Q: What is the target?

A: A dynein light chain from an amniote, a small subunit of the dynein motor complex.

Q: Where does the binder, a nanobody, sit on it? Here are the sequences, each numbered sequentially rather than by an antibody scheme.

Target: MGENKAEIKDTDMTDEMQKQAVQCALQALEQHSPECNVAANIKREFDRRYSPTWHCVVGRNFSSCVTHETNHFIFAYLGHVALLLFKSS

Starting nanobody: QVQLQESGGGLVQAGGSLRLSCAASGRTSSLLVRAWFRQTPGKEREFVAAILLRAPGTLYADSVKGRLTISRGNAKNTVSLQMNVLKPDDTAVYYCAANPVYNLFDFAYWGQGTQVTVSS

Backbone model:
């Protein structure tokens, strides 16, 4: 688990932040939490690491149009899960 | 509890337009996303569009991008789906949905659906 490739489709994050986003998302997906809120876990971790306010959406297949702070946006696939993570005021 | 009610469905000729509306009532302050899904008989519900309520964003399935537009309605707690250049393949029951989490796989609240029929 965790070797499912992250396919980053679009981002303006630094390389380090991209790694953290992928790592955090893969960990959230592996845990199979009873709360079943992968997006909330990722958001909370990014709010903690990089200050509020982050928004995270997970789903199967979608295109997005969001307004975000520069250098604080990523859209990626983790297997069949689409991940949108961005910071906005 | 949240209650959702769709309106605006009906019969339309191919190439025509419809605007669907969805009103939400009840404990709506905890909602983070409103969405539209559609379903034809014998198939699973298909994601169409979503709007984020506490962040600036809209999301679309690739199959409807450019033709269908989700937006907030004029009335409080209302979202709309503007449907343009309709095709027979758009024929379906359209459901609005709402979720207190940003998870598009499984929504907590669903409307009863409104039929959209596009004749050729």
């Amino acid at each position: 688990m965790g070797e499912n490739k992250a396919e980053i489709k679009d981002t303006d994050m630094t390389d380090e932040m991209q790694k953290q986003a992928v790592q955090c998302a893969l960990q959230a997906l592996e845990q199979h939490s009873p709360e079943c809120n992968v997006a909330a876990n990722i958001k909370r971790e990014f709010d903690r690491r990089y200050s509020p306010t982050w928004h995270c959406v997970v789903g199967r297949n979608f295109s997005s149009c969001v307004t975000h702070e520069t250098n604080h946006f990523i859209f990626a696939y983790l297997g069949h899960v689409a991940l949108l993570l961005f910071k906005s005021s | 509890q949240v209650q959702l009610q769709e309106s605006g469905g009906g019969l339309v000729q191919a190439g025509g337009s419809l605007r669907l509306s969805c009103a939400a009532s009840g404990r709506t302050s905890s909602l983070l996303v409103r969405a539209w899904f559609r379903q034809t008989p014998g198939k699973e519900r298909e994601f169409v569009a979503a709007i984020l309520l506490r962040a600036p964003g809209t999301l679309y399935a690739d199959s409807v991008k450019g033709r269908l537009t989700i937006s907030r309605g004029n009335a409080k707690n209302t979202v709309s789906l503007q449907m343009n250049v309709l095709k027979p393949d758009d024929t379906a029951v359209y459901y609005c949905a709402a979720n207190p989490v940003y998870n598009l796989f499984d929504f907590a609240y669903w409307g009863q659906g409104t039929q959209v029929t596009v004749s050729s």

A: It lies along the target's strands at H55 to R60 and S63 to V66, near F86 and a helix carrying E35 to A39. All structures and binding effects here come from computation, not measurement.

Q: The binder's Y102, in CDR3, rests on target C56 and V57 and shares a backbone hydrogen bond with V58. Is Y to E at position 102 harmful or helpful?

A: Neither, in the prediction, so the starting design remains the running best. Glutamate keeps V57 and the backbone bond but leaves C56, while binder D62 and K65 lose target S63. The ring appears dispensable.

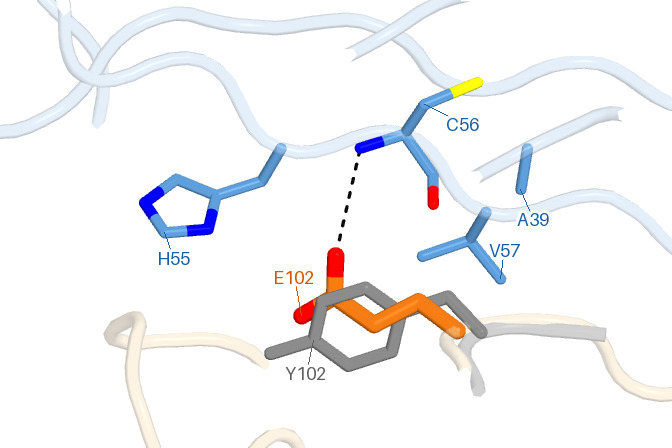
Y to E at position 102 near target C56 and V57, with the old side chain gray, the new one orange and target residues blue. The close-ups each come from a single predicted structure, whose polar contacts are dashed; the description keeps to bonds found in a majority of the models.

Q: In CDR2, L59 lies against target F62 and S64. Would L to K at position 59 make a stronger or a weaker candidate?

A: Much weaker, the model suggests, and it finds no reliable pose. A charge probably suits the greasy surface of F62 poorly.

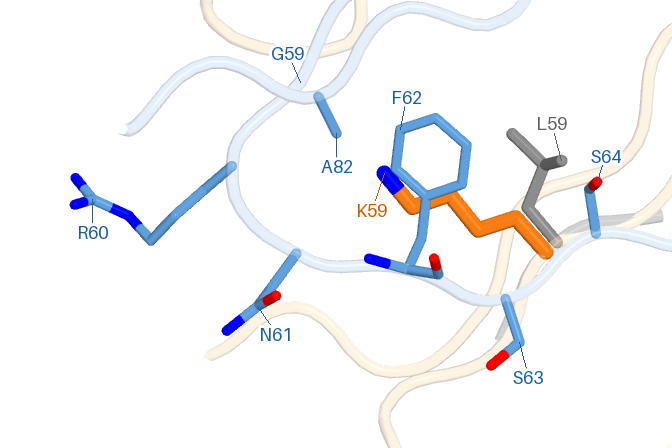
L to K at position 59, overlaid on the earlier pose near target F62 and S64.

Q: The binder's A55 touches target H55 and F86. Should A to V at position 55 be avoided?

A: Not necessarily; it is predicted to be neutral and is not kept. Valine meets the same rings, so the extra bulk seems to fit without adding much. Binder D62 and K65 again lose target S63.

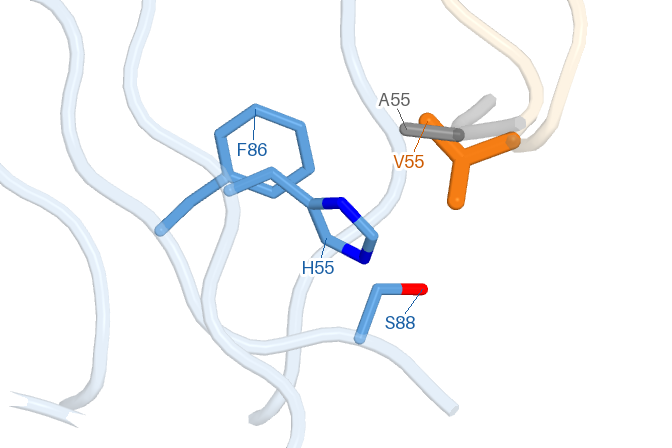
A to V at position 55 beside target H55 and F86.

Q: In CDR3, N103 touches only target V58. In which direction does N to W at position 103 push binding?

A: Sharply upward, as computed, making this mutant the running best. Tryptophan keeps V58 and reaches target E35, C36 and V38. Its broad ring likely bridges strand and helix, covering surface that asparagine cannot.

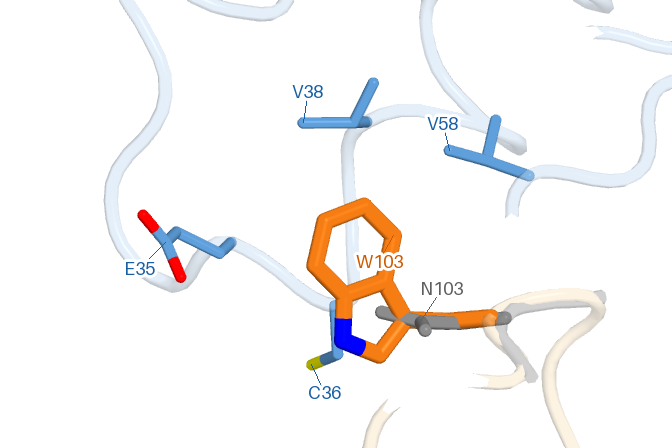
N to W at position 103 among target E35, C36, V38 and V58.

Q: The binder's F105 covers target V58, G59, R60 and V81. Is F to L at position 105 harmful or helpful?

A: Harmful, according to the model. Leucine retains G59 and R60 but loses both valines, presumably because it is too small to span the patch.

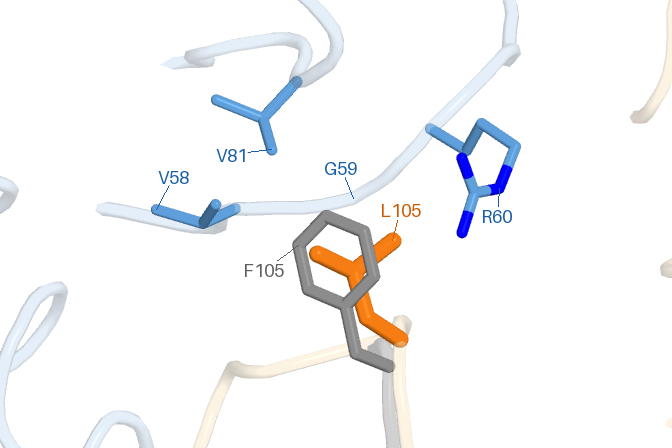
F to L at position 105 near target V58, G59, R60 and V81.

Q: Its neighbor L104 nestles against target V57, V58, G59 and F62, with a backbone bond to V58. Would L to I at position 104 be stronger or weaker?

A: Far weaker, by prediction. Isoleucine keeps the bond and gives up only the packing against V58. That hardly explains so large a drop, though branching next to the backbone may fit badly here.

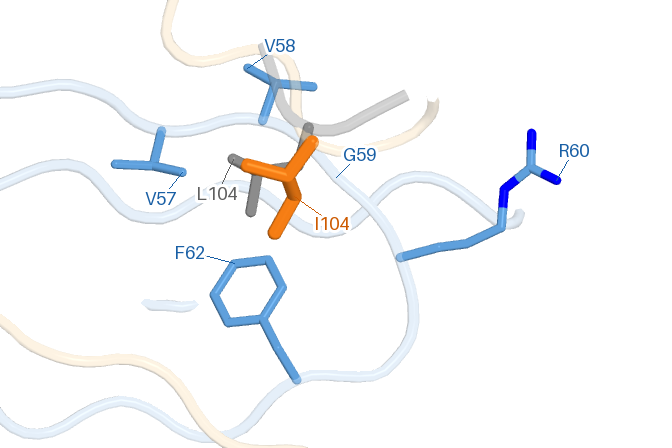
L to I at position 104 beside target V57, V58, G59 and F62.

Q: Back to the binder's L59, on target F62 and S64. Should L to M at position 59 be avoided?

A: Yes, modelled binding drops. Methionine touches the same residues, so the contacts offer no explanation; its flexible chain may sit less snugly.

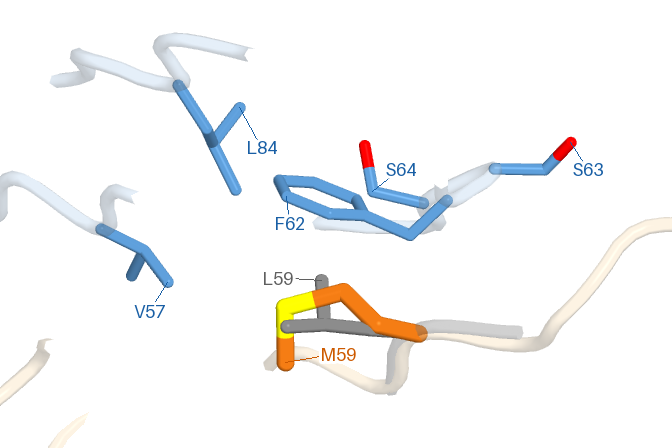
L to M at position 59 near target F62 and S64.

Q: In which direction does L to H at position 59, against that same pair, push binding?

A: Steeply downward in the prediction, with no dependable pose. Alongside lysine and methionine, this suggests that both leucine's nonpolar character and its shape matter.

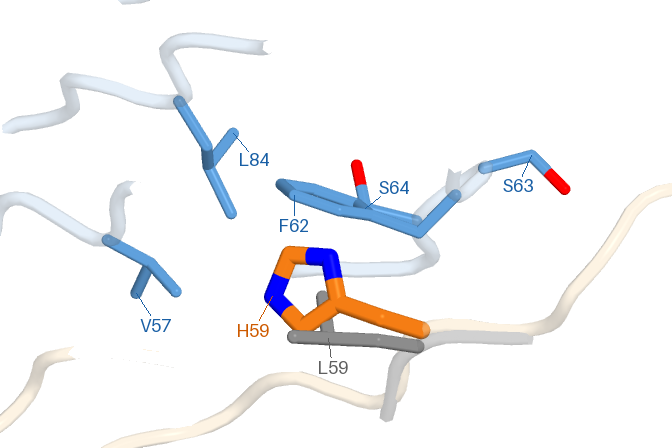
L to H at position 59, overlaid on the earlier pose near target F62 and S64.

Q: The binder still has Y102 on target C56, V57 and V58. Is Y to Q at position 102 harmful or helpful?

A: Helpful, the model indicates, and it joins W103 in the running best. Glutamine keeps V57 and the V58 backbone bond, and adds a hydrogen bond to the backbone of C56. Its amide can donate to a carbonyl, as glutamate cannot, which may explain the difference, although the glutamate mutant also lacked W103.

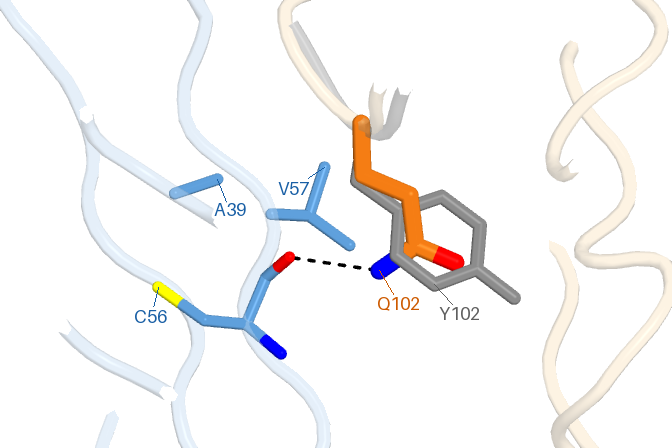
Y to Q at position 102 beside target A39, C56 and V57.

Q: The binder's G57 only grazes target C65 and V66. Would G to F at position 57 be stronger or weaker?

A: Much weaker, as computed, and no convincing pose emerges. The ring may lack room, or CDR2 may need glycine's backbone freedom.

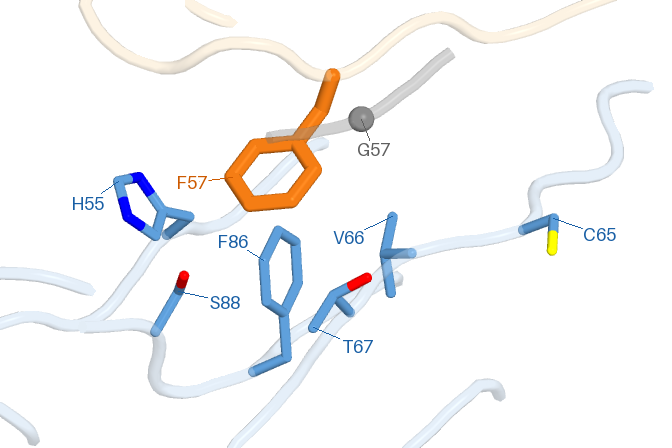
G to F at position 57 near target C65, V66 and T67.

Q: The binder's W103 spans target E35, C36, V38 and V58. Should W to I at position 103 be avoided?

A: Yes, predicted binding falls. Isoleucine reaches only C36, and binder A55, L104 and F105 lose packing too. Being nonpolar is apparently not enough without the ring's breadth.

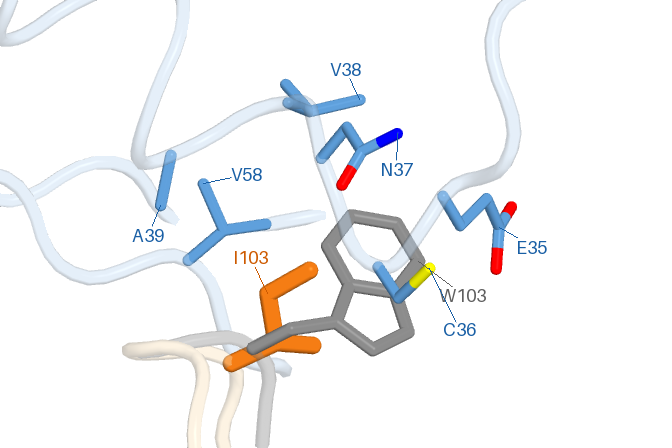
W to I at position 103 near target E35, C36, V38 and V58.

Q: The binder's V101 leans on target C36. In which direction does V to E at position 101 push binding?

A: Far downward, the model says. Glutamate hydrogen bonds to target N37, and contacts shift elsewhere, with binder Q102 losing its C56 bond and V57 packing. The new bond probably cannot repay those losses and a charge placed near target E35.

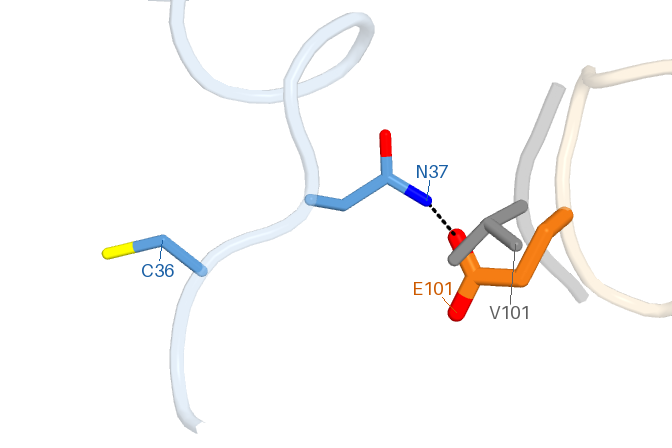
V to E at position 101 beside target C36 and N37.

Q: Returning to W103, between the target's helix and V58, is W to E at position 103 harmful or helpful?

A: Very harmful, by prediction. Glutamate keeps V58 and bonds to the backbone of target V38 and A39, but the packing on E35, C36 and V38 disappears. Those bonds seem a poor substitute for covered surface.

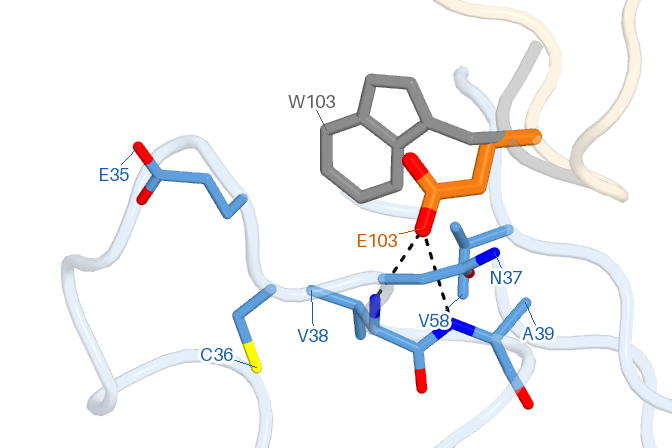
W to E at position 103 near target V38, A39 and V58.

Q: The binder's A55 sits on target H55 and F86. Would A to G at position 55 be stronger or weaker?

A: Far weaker, it is predicted, with no trustworthy pose. Since valine is tolerated, the spot likely needs some side chain to meet the rings or steady the loop.

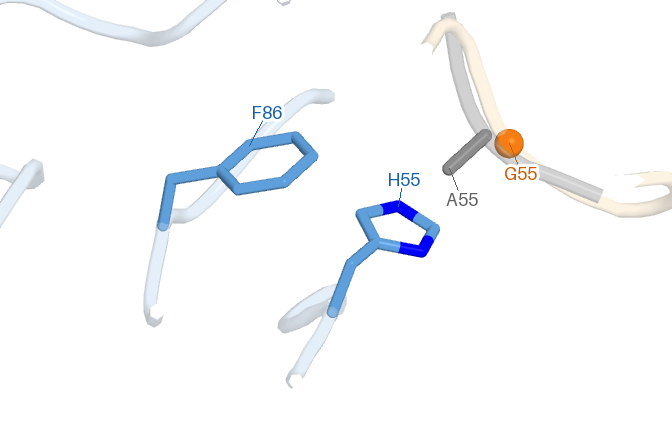
A to G at position 55 beside target H55 and F86.

Q: L104 fills the space by target V57, V58, G59 and F62. Should L to A at position 104 be avoided?

A: Yes, computed binding plunges. Alanine merely brushes target E35, C36 and V58, the backbone bond goes, and binder L52, P56 and L59 lose contacts as the interface rearranges. Leucine probably anchors the whole pose.

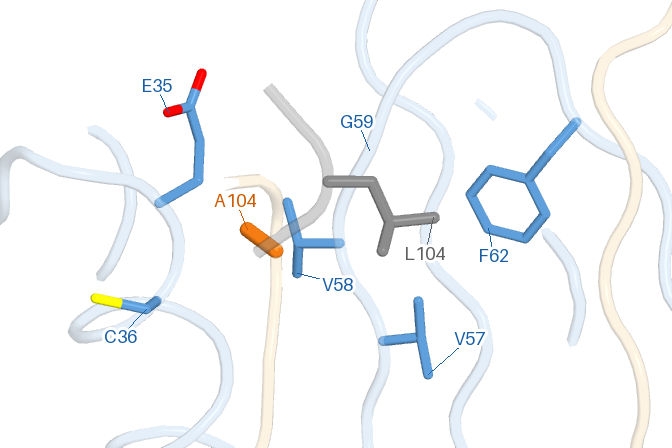
L to A at position 104 near target V57, V58, G59 and F62.

Q: With W103 on target E35, C36, V38 and V58, in which direction does W to R at position 103 push binding?

A: Strongly downward, as modelled. Arginine holds only V58 and forms no salt bridge with E35. Length and charge seem unable to replace a wide aromatic face.

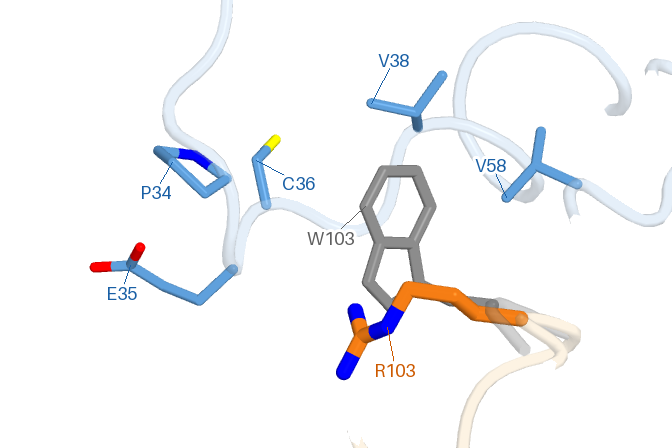
W to R at position 103 near target E35, C36, V38 and V58.

Q: In CDR2, L52 presses on target V57 and F86. Is L to Q at position 52 harmful or helpful?

A: Severely harmful in the prediction, which yields no reliable pose. A polar amide would likely shed its water against those nonpolar residues and get little back.

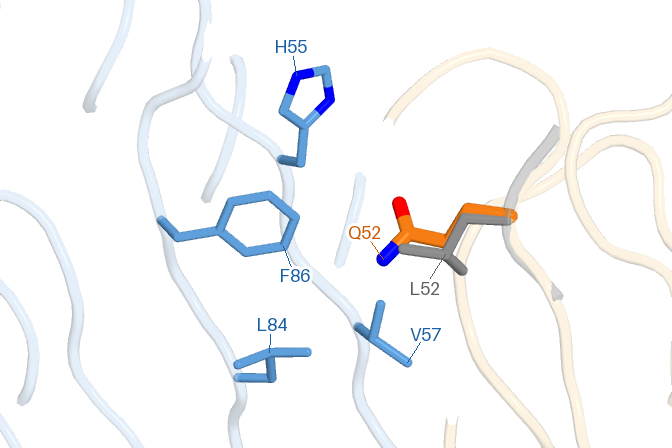
L to Q at position 52, overlaid on the earlier pose near target V57 and F86.

Q: The binder's F105 lies across target V58, G59, R60 and V81. Would F to W at position 105 be stronger or weaker?

A: Much weaker, the model suggests. Tryptophan gains target H80 and keeps the rest except V58. Leucine also loses V58, so phenylalanine may be the size that seats properly.

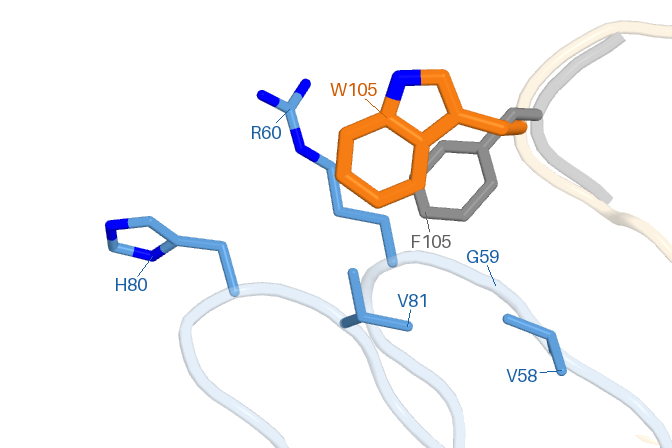
F to W at position 105 near target V58, R60, H80 and V81.

Q: The binder's P56 touches target T67 and S88 and has a backbone bond to T67. Should P to R at position 56 be avoided?

A: No, it raises predicted binding and becomes the running best. Arginine keeps the backbone bond but loses the packing, so the contacts do not explain the gain. Removing proline's constraint might relax the loop.

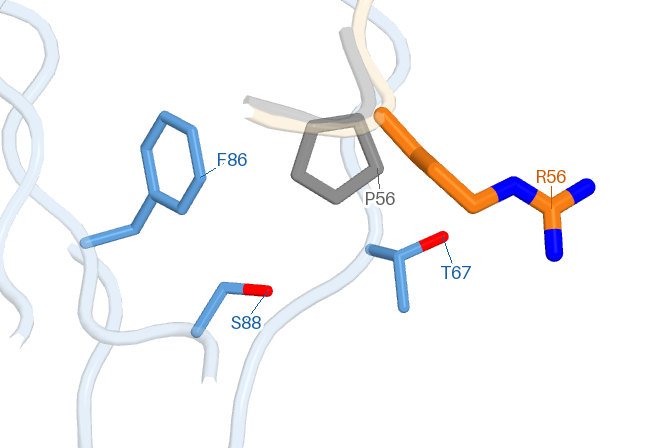
P to R at position 56 near target T67, F86 and S88.

Q: Which design is best overall?

A: The one combining P to R at position 56, Y to Q at position 102 and N to W at position 103. It is predicted to bind far better than the start, with a confidently modelled interface.

Final nanobody: QVQLQESGGGLVQAGGSLRLSCAASGRTSSLLVRAWFRQTPGKEREFVAAILLRARGTLYADSVKGRLTISRGNAKNTVSLQMNVLKPDDTAVYYCAANPVQWLFDFAYWGQGTQVTVSS

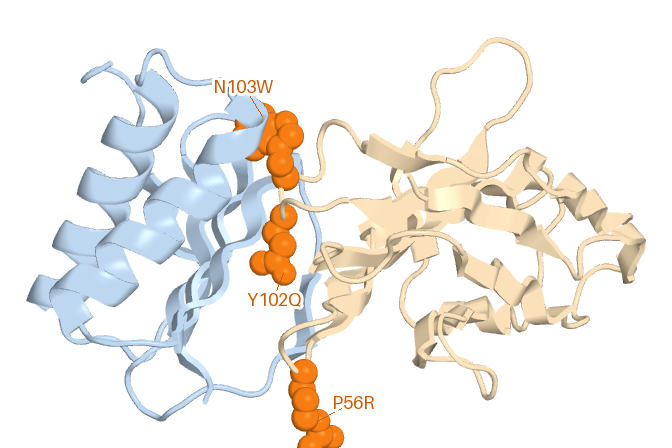
The whole final complex, with the target pale blue, the binder pale orange and the substituted side chains as orange spheres.

Q: What does this target want from a binder?

A: The predictions favor backbone pairing with its strands: binder positions 56, 58 and 60 with target T67, C65 and S63, and binder 102 and 104 with target V58. Around that, they favor closely fitted nonpolar side chains on the binder: leucine at 52, 59 and 104, phenylalanine at 105, and tryptophan at 103 to reach the helix. Alanine or valine suits 55, glycine 57 and valine 101. Polar residues earn a place at 102, where glutamine bonds to the target's backbone, and at 56, where arginine helps for unclear reasons.

They disfavor charged or polar replacements at 52, 59, 101 and 103, a bulky ring at 57, and trimming 55 or 104. Even conservative substitutions at 59, 104 and 105 lower predicted binding, so shape appears to matter as well as hydrophobicity.